# Substitutions in a nanobody against a DUF695 protein

The target is a DUF695 domain-containing protein from Bacteroidota: MSQYIDSYYLVENRTLEVINTFFSKYLPSGKEELAMDYPFPQYSDTPQTIYHSVKELLLYLGNNPDSEYIIYFKNKDELSEIKQIVLQYTDDGKLIFGVSSIGNDPSSSKSIQLFREIKNFLNSHNACATIEEPPPTNSLDFVDFCDERYRI

The starting nanobody, numbered sequentially along its chain: QVQLVESGGGSVQAGGSLRLSCAASGTTDSLDTFGWFRQAPGKEREGVAALNAVRGTPYYADSVKGRFTVSLDNAKNTVYLQMNSLKPEDTALYYCAATSFLLWPVFHKGLYQYWGQGTQVTVSA

All structures and binding outcomes here are computed predictions, and none comes from an experiment.

## 1. T99Y and H108F

Is the variant with T99Y and H108F a predicted gain, loss or neutral for binding?

A large predicted loss. In the parent's CDR3, Thr99 grazes target Leu34, while His108 lies against target Tyr43 and hydrogen-bonds to it. The candidate cannot be placed reliably on the target. Phenylalanine cannot make that hydrogen bond, and tyrosine may be too bulky at 99, but either or both could be responsible. The starting design remains the parent.

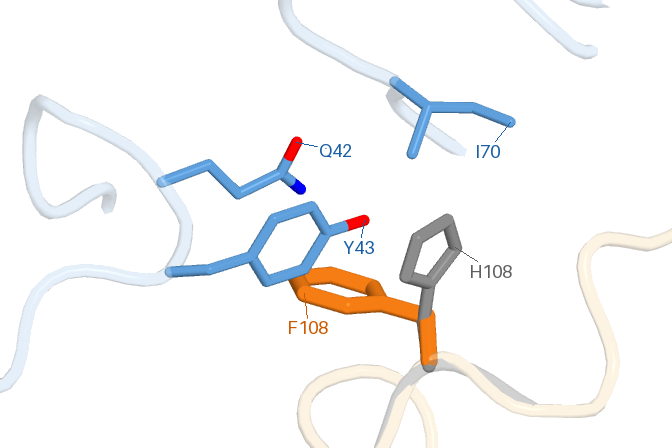
H108F, laid onto the parent's pose near target Gln42, Tyr43 and Ile70, with the old side chain gray, the new one orange and target residues blue. Only one of the repeated predictions is pictured each time, with dashes for its possible hydrogen bonds; only those that persist from model to model count as bonds in the text.

## 2. R55K

Up, down or flat: where does R55K take predicted binding?

Flat. Arg55, in CDR2, forms a salt bridge with target Asp6 and rests against target Glu132. Lysine keeps the salt bridge but loses the Glu132 contact, and binder Thr57 loses its hydrogen bond to Glu132 too. Another long, positive side chain apparently serves this acidic patch about as well. The parent is unchanged.

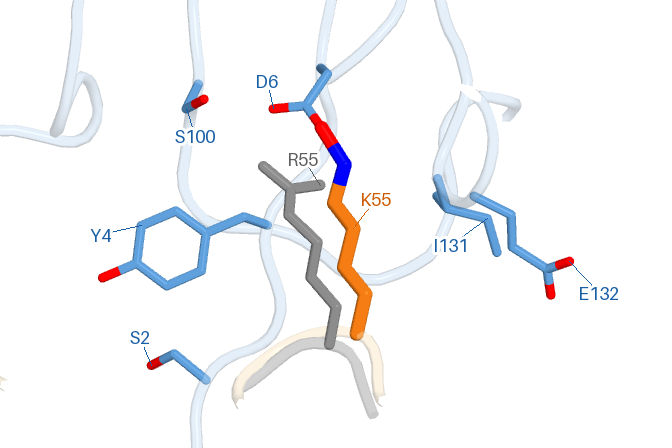
R55K with target Tyr4, Asp6, Ile131 and Glu132.

## 3. L103Y

Does L103Y improve modelled recognition of the target?

No, modelled recognition worsens sharply. Leu103, in CDR3, sits against Tyr72 on a target strand, and with tyrosine in its place no dependable complex emerges. A longer, rigid ring with a polar tip probably fits poorly where the leucine nestles. The substitution is dropped.

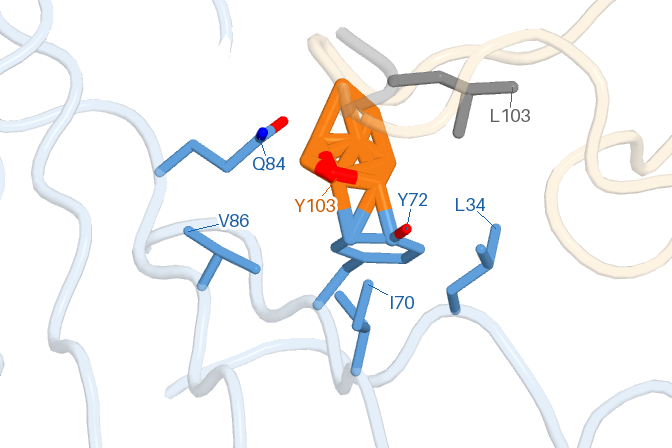
L103Y with target Leu34, Ile70, Tyr72, Gln84 and Val86.

## 4. S30T

How is S30T expected to affect the binder's recognition of the target?

Predicted recognition looks essentially the same. Ser30, in CDR1, only brushes target Lys74, and threonine makes no lasting contact. Elsewhere, framework Glu44 comes to rest against target Asp45, a pairing of like charges. An extra methyl group at the fringe of the interface seems to matter little, and the parent stays.

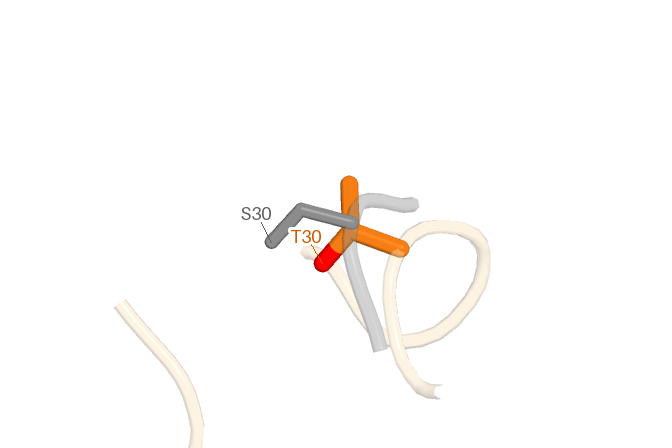
S30T, with no target residue close enough to be drawn.

## 5. T57S

Would the T57S variant be a stronger or a weaker predicted binder?

Neither; it seems equivalent in the model. Thr57, in CDR2, hydrogen-bonds to target Glu132, whereas serine hardly reaches it despite also carrying a hydroxyl. Binder Arg55 gains a hydrogen bond to the backbone of target Ile131. That may compensate, or the threonine's bond may simply be worth little. Serine is not adopted.

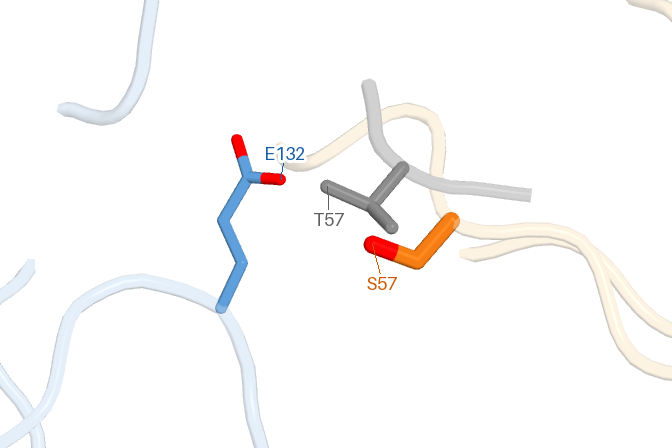
T57S beside target Glu132.

## 6. D32L

Tighter or looser predicted binding after D32L?

Tighter, by prediction. Asp32, in CDR1, forms a salt bridge with target Lys74. Leucine gives this up and only skims target Tyr4 and Lys74. Meanwhile, binder Arg55 settles against Tyr4 and gains hydrogen bonds to the backbones of target Tyr4 and Ile131.

The benefit may therefore be indirect, through better seating of CDR2. An exposed salt bridge can also be worth little, since both partners must shed water to form it. This candidate becomes the parent.

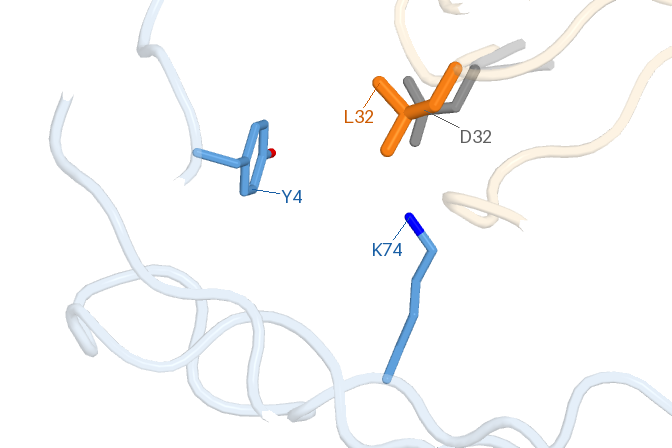
D32L with target Tyr4 and Lys74.

## 7. R55V

Does R55V count as a gain, a loss or neutral for computed binding?

A heavy computed loss. The parent's Arg55 pairs with target Asp6, lies along Tyr4, Ile131 and Glu132, and hydrogen-bonds to the backbones of Tyr4 and Ile131. With valine, the model finds no convincing binding position. Since lysine was tolerated earlier, this CDR2 site seems to need reach, positive charge or both, and valine has neither. Arginine stays.

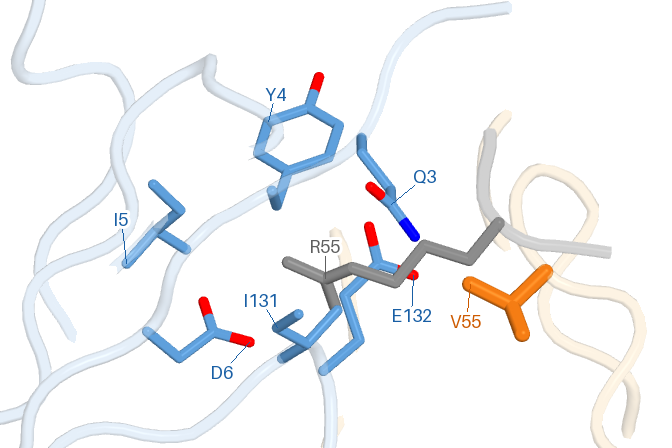
R55V with target Tyr4, Asp6, Ile131 and Glu132.

## 8. L102F

With L102F, is predicted binding up, down or flat?

Down, by a long way. Leu102, in CDR3, presses against target Tyr4, and its backbone hydrogen-bonds to target Gln84. The phenylalanine candidate has no trustworthy placement. Both residues are hydrophobic, so shape is the likelier problem: the broad ring may crowd the site and push the backbone away from Gln84. The parent keeps leucine.

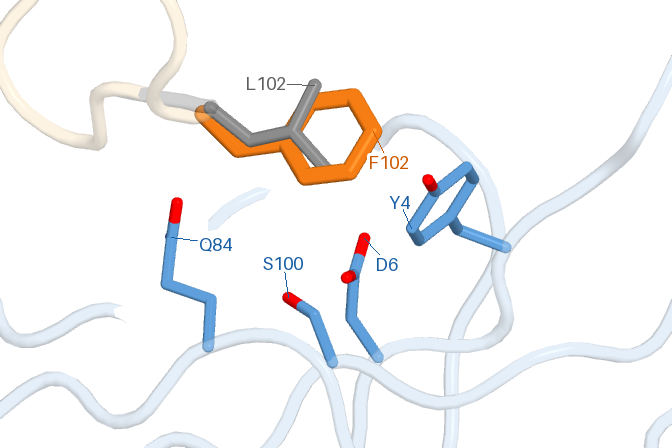
L102F with target Tyr4, Asp6, Gln84 and Ser100.

## 9. F101M

Does F101M confer better predicted recognition?

No, predicted recognition is much worse. Phe101, in CDR3, fits against target Leu34, Tyr72, Phe73, Lys74 and Gln84, and methionine reaches the same residues. Elsewhere, binder Ser100 loses its backbone hydrogen bond to Lys74, Tyr59 loses its bond to the backbone of target Glu132, and Arg55 comes away from target Tyr4. Binder Glu44 also meets the like-charged target Asp45.

A flat, rigid ring may hold the loop in place in a way that a flexible chain cannot, even with the same neighbours. The candidate is set aside.

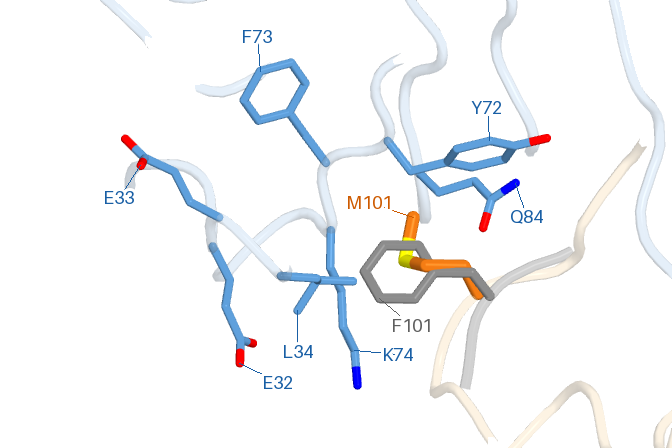
F101M with target Leu34, Tyr72, Phe73, Lys74 and Gln84.

## 10. T57P

What does T57P do to the binder's modelled recognition of the target?

Modelled recognition is about the same. Proline replaces Thr57's hydrogen bond to target Glu132 with simple close contact, and binder Tyr59 loses its bond to the Glu132 backbone. Together with the serine result, this suggests that CDR2 does not need a hydrogen bond from position 57. The parent stands.

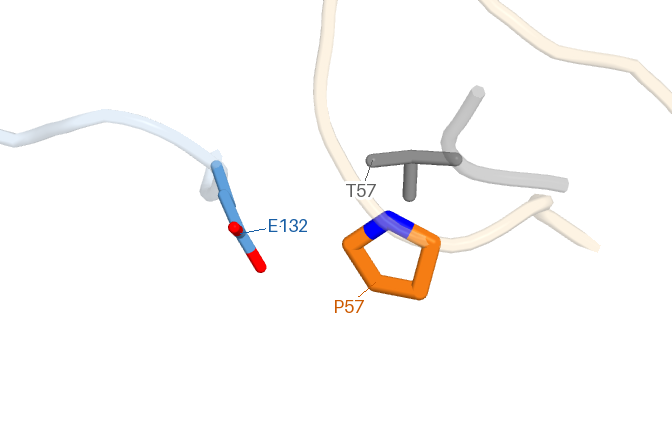
T57P beside target Glu132.

## 11. V54W

Is the V54W candidate expected to bind more strongly or more weakly?

More weakly, the model suggests. Val54, in CDR2, tucks against target Gln3 and Tyr4. Tryptophan makes only glancing contact with Met1, Ser2 and Gln3 at the start of the target chain. Binder Arg55 stops resting on Tyr4, and Tyr59 loses its hydrogen bond to the target Glu132 backbone. The large ring probably cannot use the valine's niche and unsettles the loop. Valine is retained.

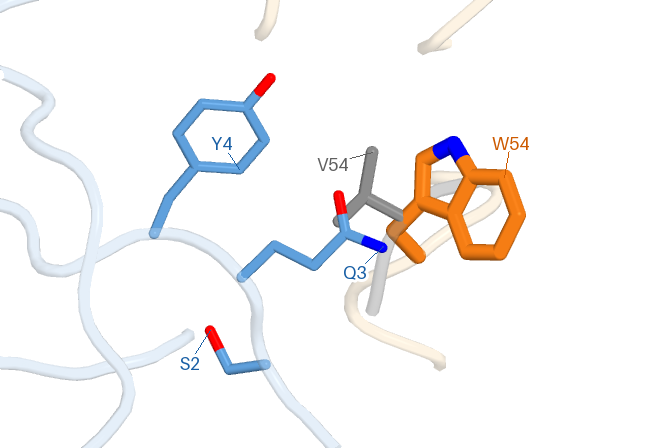
V54W with target Ser2, Gln3 and Tyr4.

## 12. N52T and G110R

Is modelled binding tighter or looser after N52T and G110R together?

Tighter in the model. Neither Asn52 in CDR2 nor Gly110 in CDR3 has a steady target contact in the parent. Thr52 now hydrogen-bonds to target Glu132, while Arg110 forms a salt bridge with target Asp37 and leans on Pro39. Binder Val54 and the Arg55 backbone also engage Glu132, and binder Pro105 meets target Pro134. In exchange, Arg55 gives up its links to target Tyr4 and Asp6.

A hydroxyl and a positive charge both suit acidic partners, but their contributions cannot be separated here. Both substitutions join D32L in the new parent.

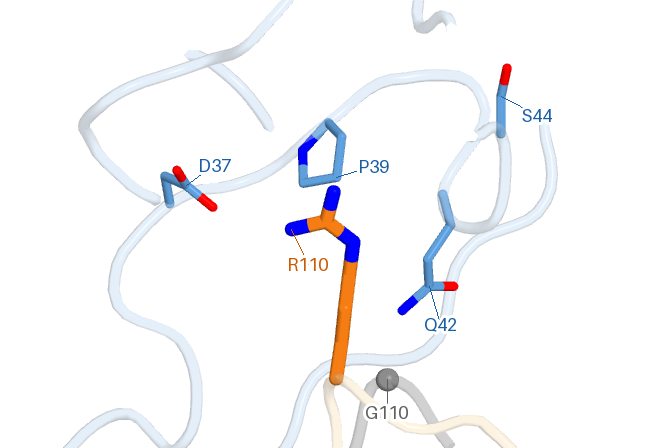
G110R with target Asp37, Pro39, Gln42 and Ser44.

## 13. P58A

Gain, loss or neutral: what is predicted for binding with P58A?

Neutral. Neither proline nor alanine at this CDR2 position keeps in contact with the target. Binder Leu111 picks up a contact with target Leu34, with no evident predicted benefit. The loop seems not to depend on proline's rigidity here, and the parent carries on unchanged.

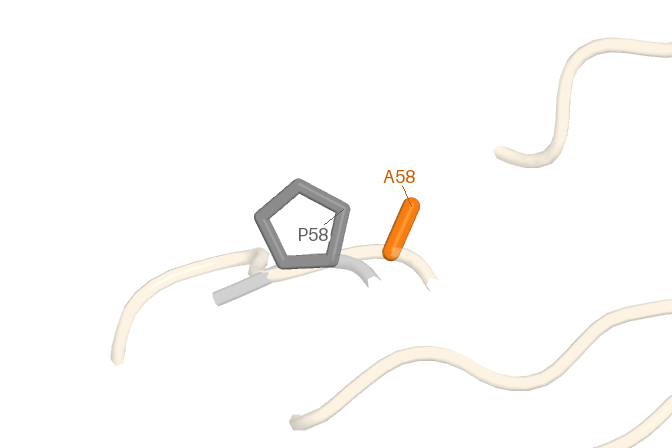
P58A, with no target residue near enough to show.

## 14. T57S

Does T57S, made in the current parent, send computed binding up or down, or leave it flat?

It leaves it flat. Thr57 by now only grazes target Glu132, which hydrogen-bonds to binder Thr52, and serine has no persistent contact at all. There appears to be little left to lose at this CDR2 position. Threonine stays.

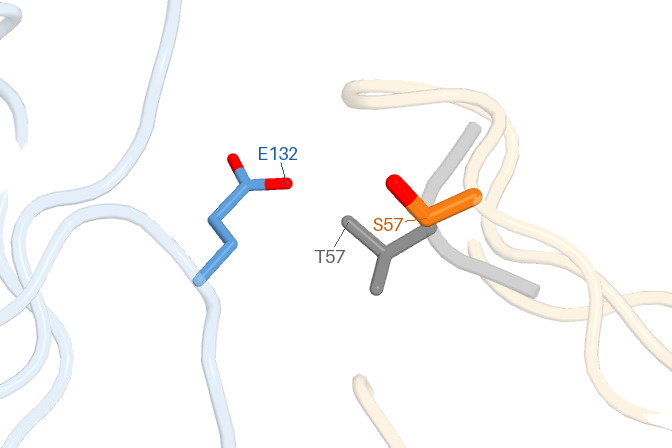
T57S in the current parent, with target Glu132.

## 15. S100F

Is the target predicted to be recognised better with S100F?

No; predicted recognition is essentially unaffected. Binder Ser100, in CDR3, hydrogen-bonds to target Lys74 through both backbone and side chain. Phenylalanine keeps only the backbone bond, and binder Val54 loses contact with target Glu132. The hydroxyl thus seems dispensable, while the ring finds no new partner. The substitution is not kept.

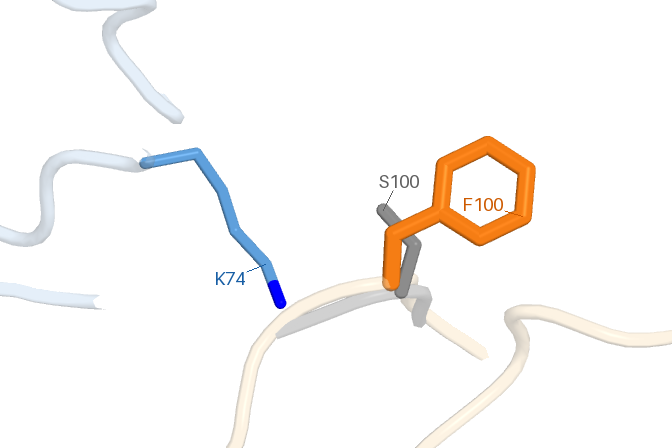
S100F beside target Lys74.

## 16. A53V and S100D

How do A53V and S100D together affect predicted recognition?

Predicted recognition suffers. Ala53, in CDR2, lightly touches target Met1, and valine makes no steady contact. Binder Asp100 keeps the backbone hydrogen bond to target Lys74 but loses serine's side-chain bond and forms no salt bridge. Binder Leu111 gains contact with target Leu34.

Phenylalanine lost the same bond harmlessly, so the contacts do not explain the decline. An unpaired negative charge or added bulk in CDR2 could be the cause. Neither substitution goes forward.

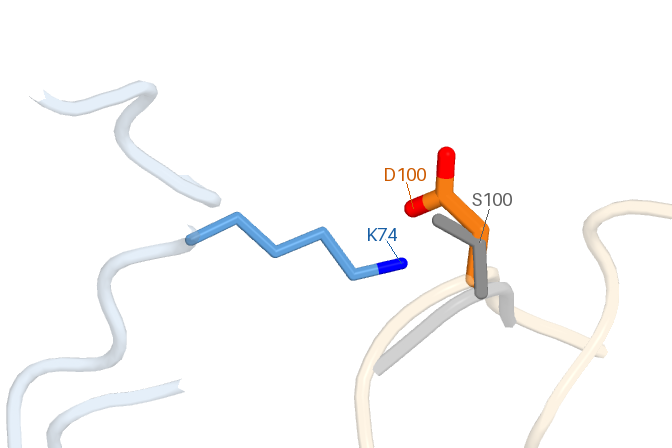
S100D beside target Lys74.

## 17. F101Q

Would F101Q make a stronger or a weaker binder in the model?

Far weaker, it seems. The parent's Phe101 lies against target Leu34, Tyr72, Phe73 and Lys74, and the glutamine candidate yields no credible bound arrangement. A polar amide is a poor match for this largely hydrophobic patch. Because the nonpolar methionine also fared badly, the aromatic ring itself probably matters. Phenylalanine remains.

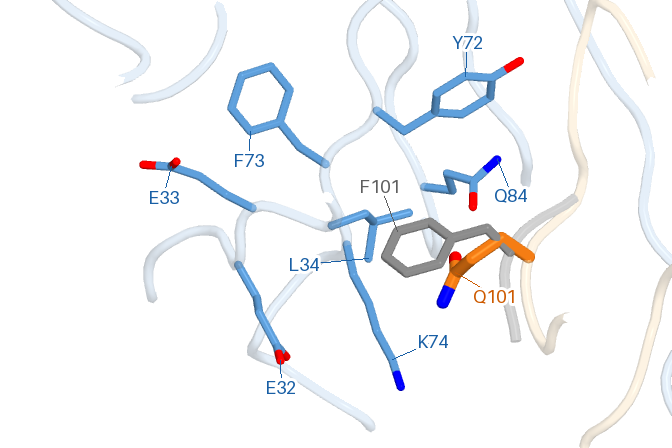
F101Q with target Leu34, Tyr72, Phe73 and Lys74.

## 18. P105Q

After P105Q, is binding expected to be tighter or looser?

Tighter, as computed. Pro105, in CDR3, rests against target Pro134, whereas glutamine hydrogen-bonds to target Tyr43. Neighbouring binder Trp104 adds a contact with target Gly98, and binder Arg55 trades close contact with target Ile131 for a hydrogen bond to its backbone. The amide offers the tyrosine a polar partner, and removing proline may also let the tryptophan settle more fully. This candidate is carried forward.

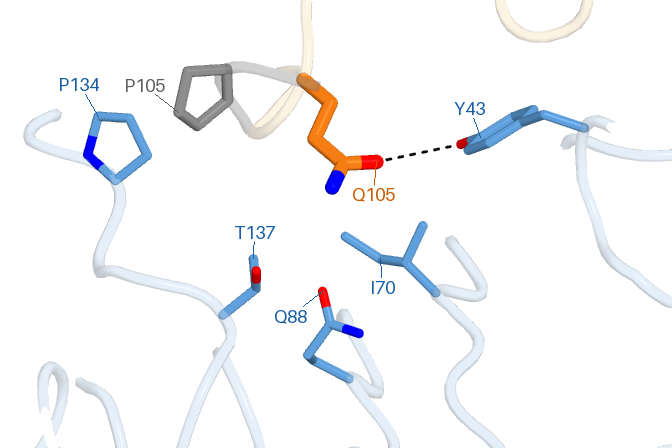
P105Q with target Tyr43, Ile70, Gln88, Pro134 and Thr137.

## What the target wants from a binder

The best design overall combines D32L, N52T, P105Q and G110R. It has a confidently modelled interface and is predicted to bind far better than the starting nanobody.

Its sequence: QVQLVESGGGSVQAGGSLRLSCAASGTTDSLLTFGWFRQAPGKEREGVAALTAVRGTPYYADSVKGRFTVSLDNAKNTVYLQMNSLKPEDTALYYCAATSFLLWQVFHKRLYQYWGQGTQVTVSA

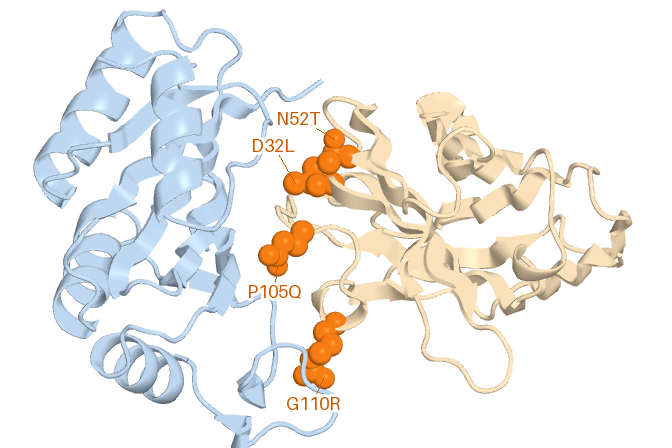
The final complex, with the target pale blue, the binder pale orange and side chains that differ from the start as orange spheres.

The predictions favor a closely fitted hydrophobic CDR3 on the target's strands: an aromatic ring at binder position 101 against target Leu34 and Tyr72 to Lys74, and leucines at 102 and 103 against target Tyr4 and Tyr72. Binder Trp104, never substituted, spans a broad patch including target Tyr8, Ile70, Val86, Ile96 and Pro134. The CDR3 backbone adds hydrogen bonds to target Tyr72, Lys74 and Gln84.

Around this core, they favor glutamine at binder position 105 for target Tyr43, and threonine at 52 with arginine at 110, tested only as a pair, for target Glu132 and Asp37. CDR2 does best with compact valine at 54 and a long, positive side chain at 55. In CDR1, leucine is preferred to aspartate at 32. Binder positions 30, 57 and 58 tolerate the substitutions tried, as 100 does phenylalanine.

The predictions argue against larger rings at 54, 102 or 103, losing the ring at 101, and a short hydrophobic residue at 55. They also disfavor T99Y with H108F and A53V with S100D, though only as pairs.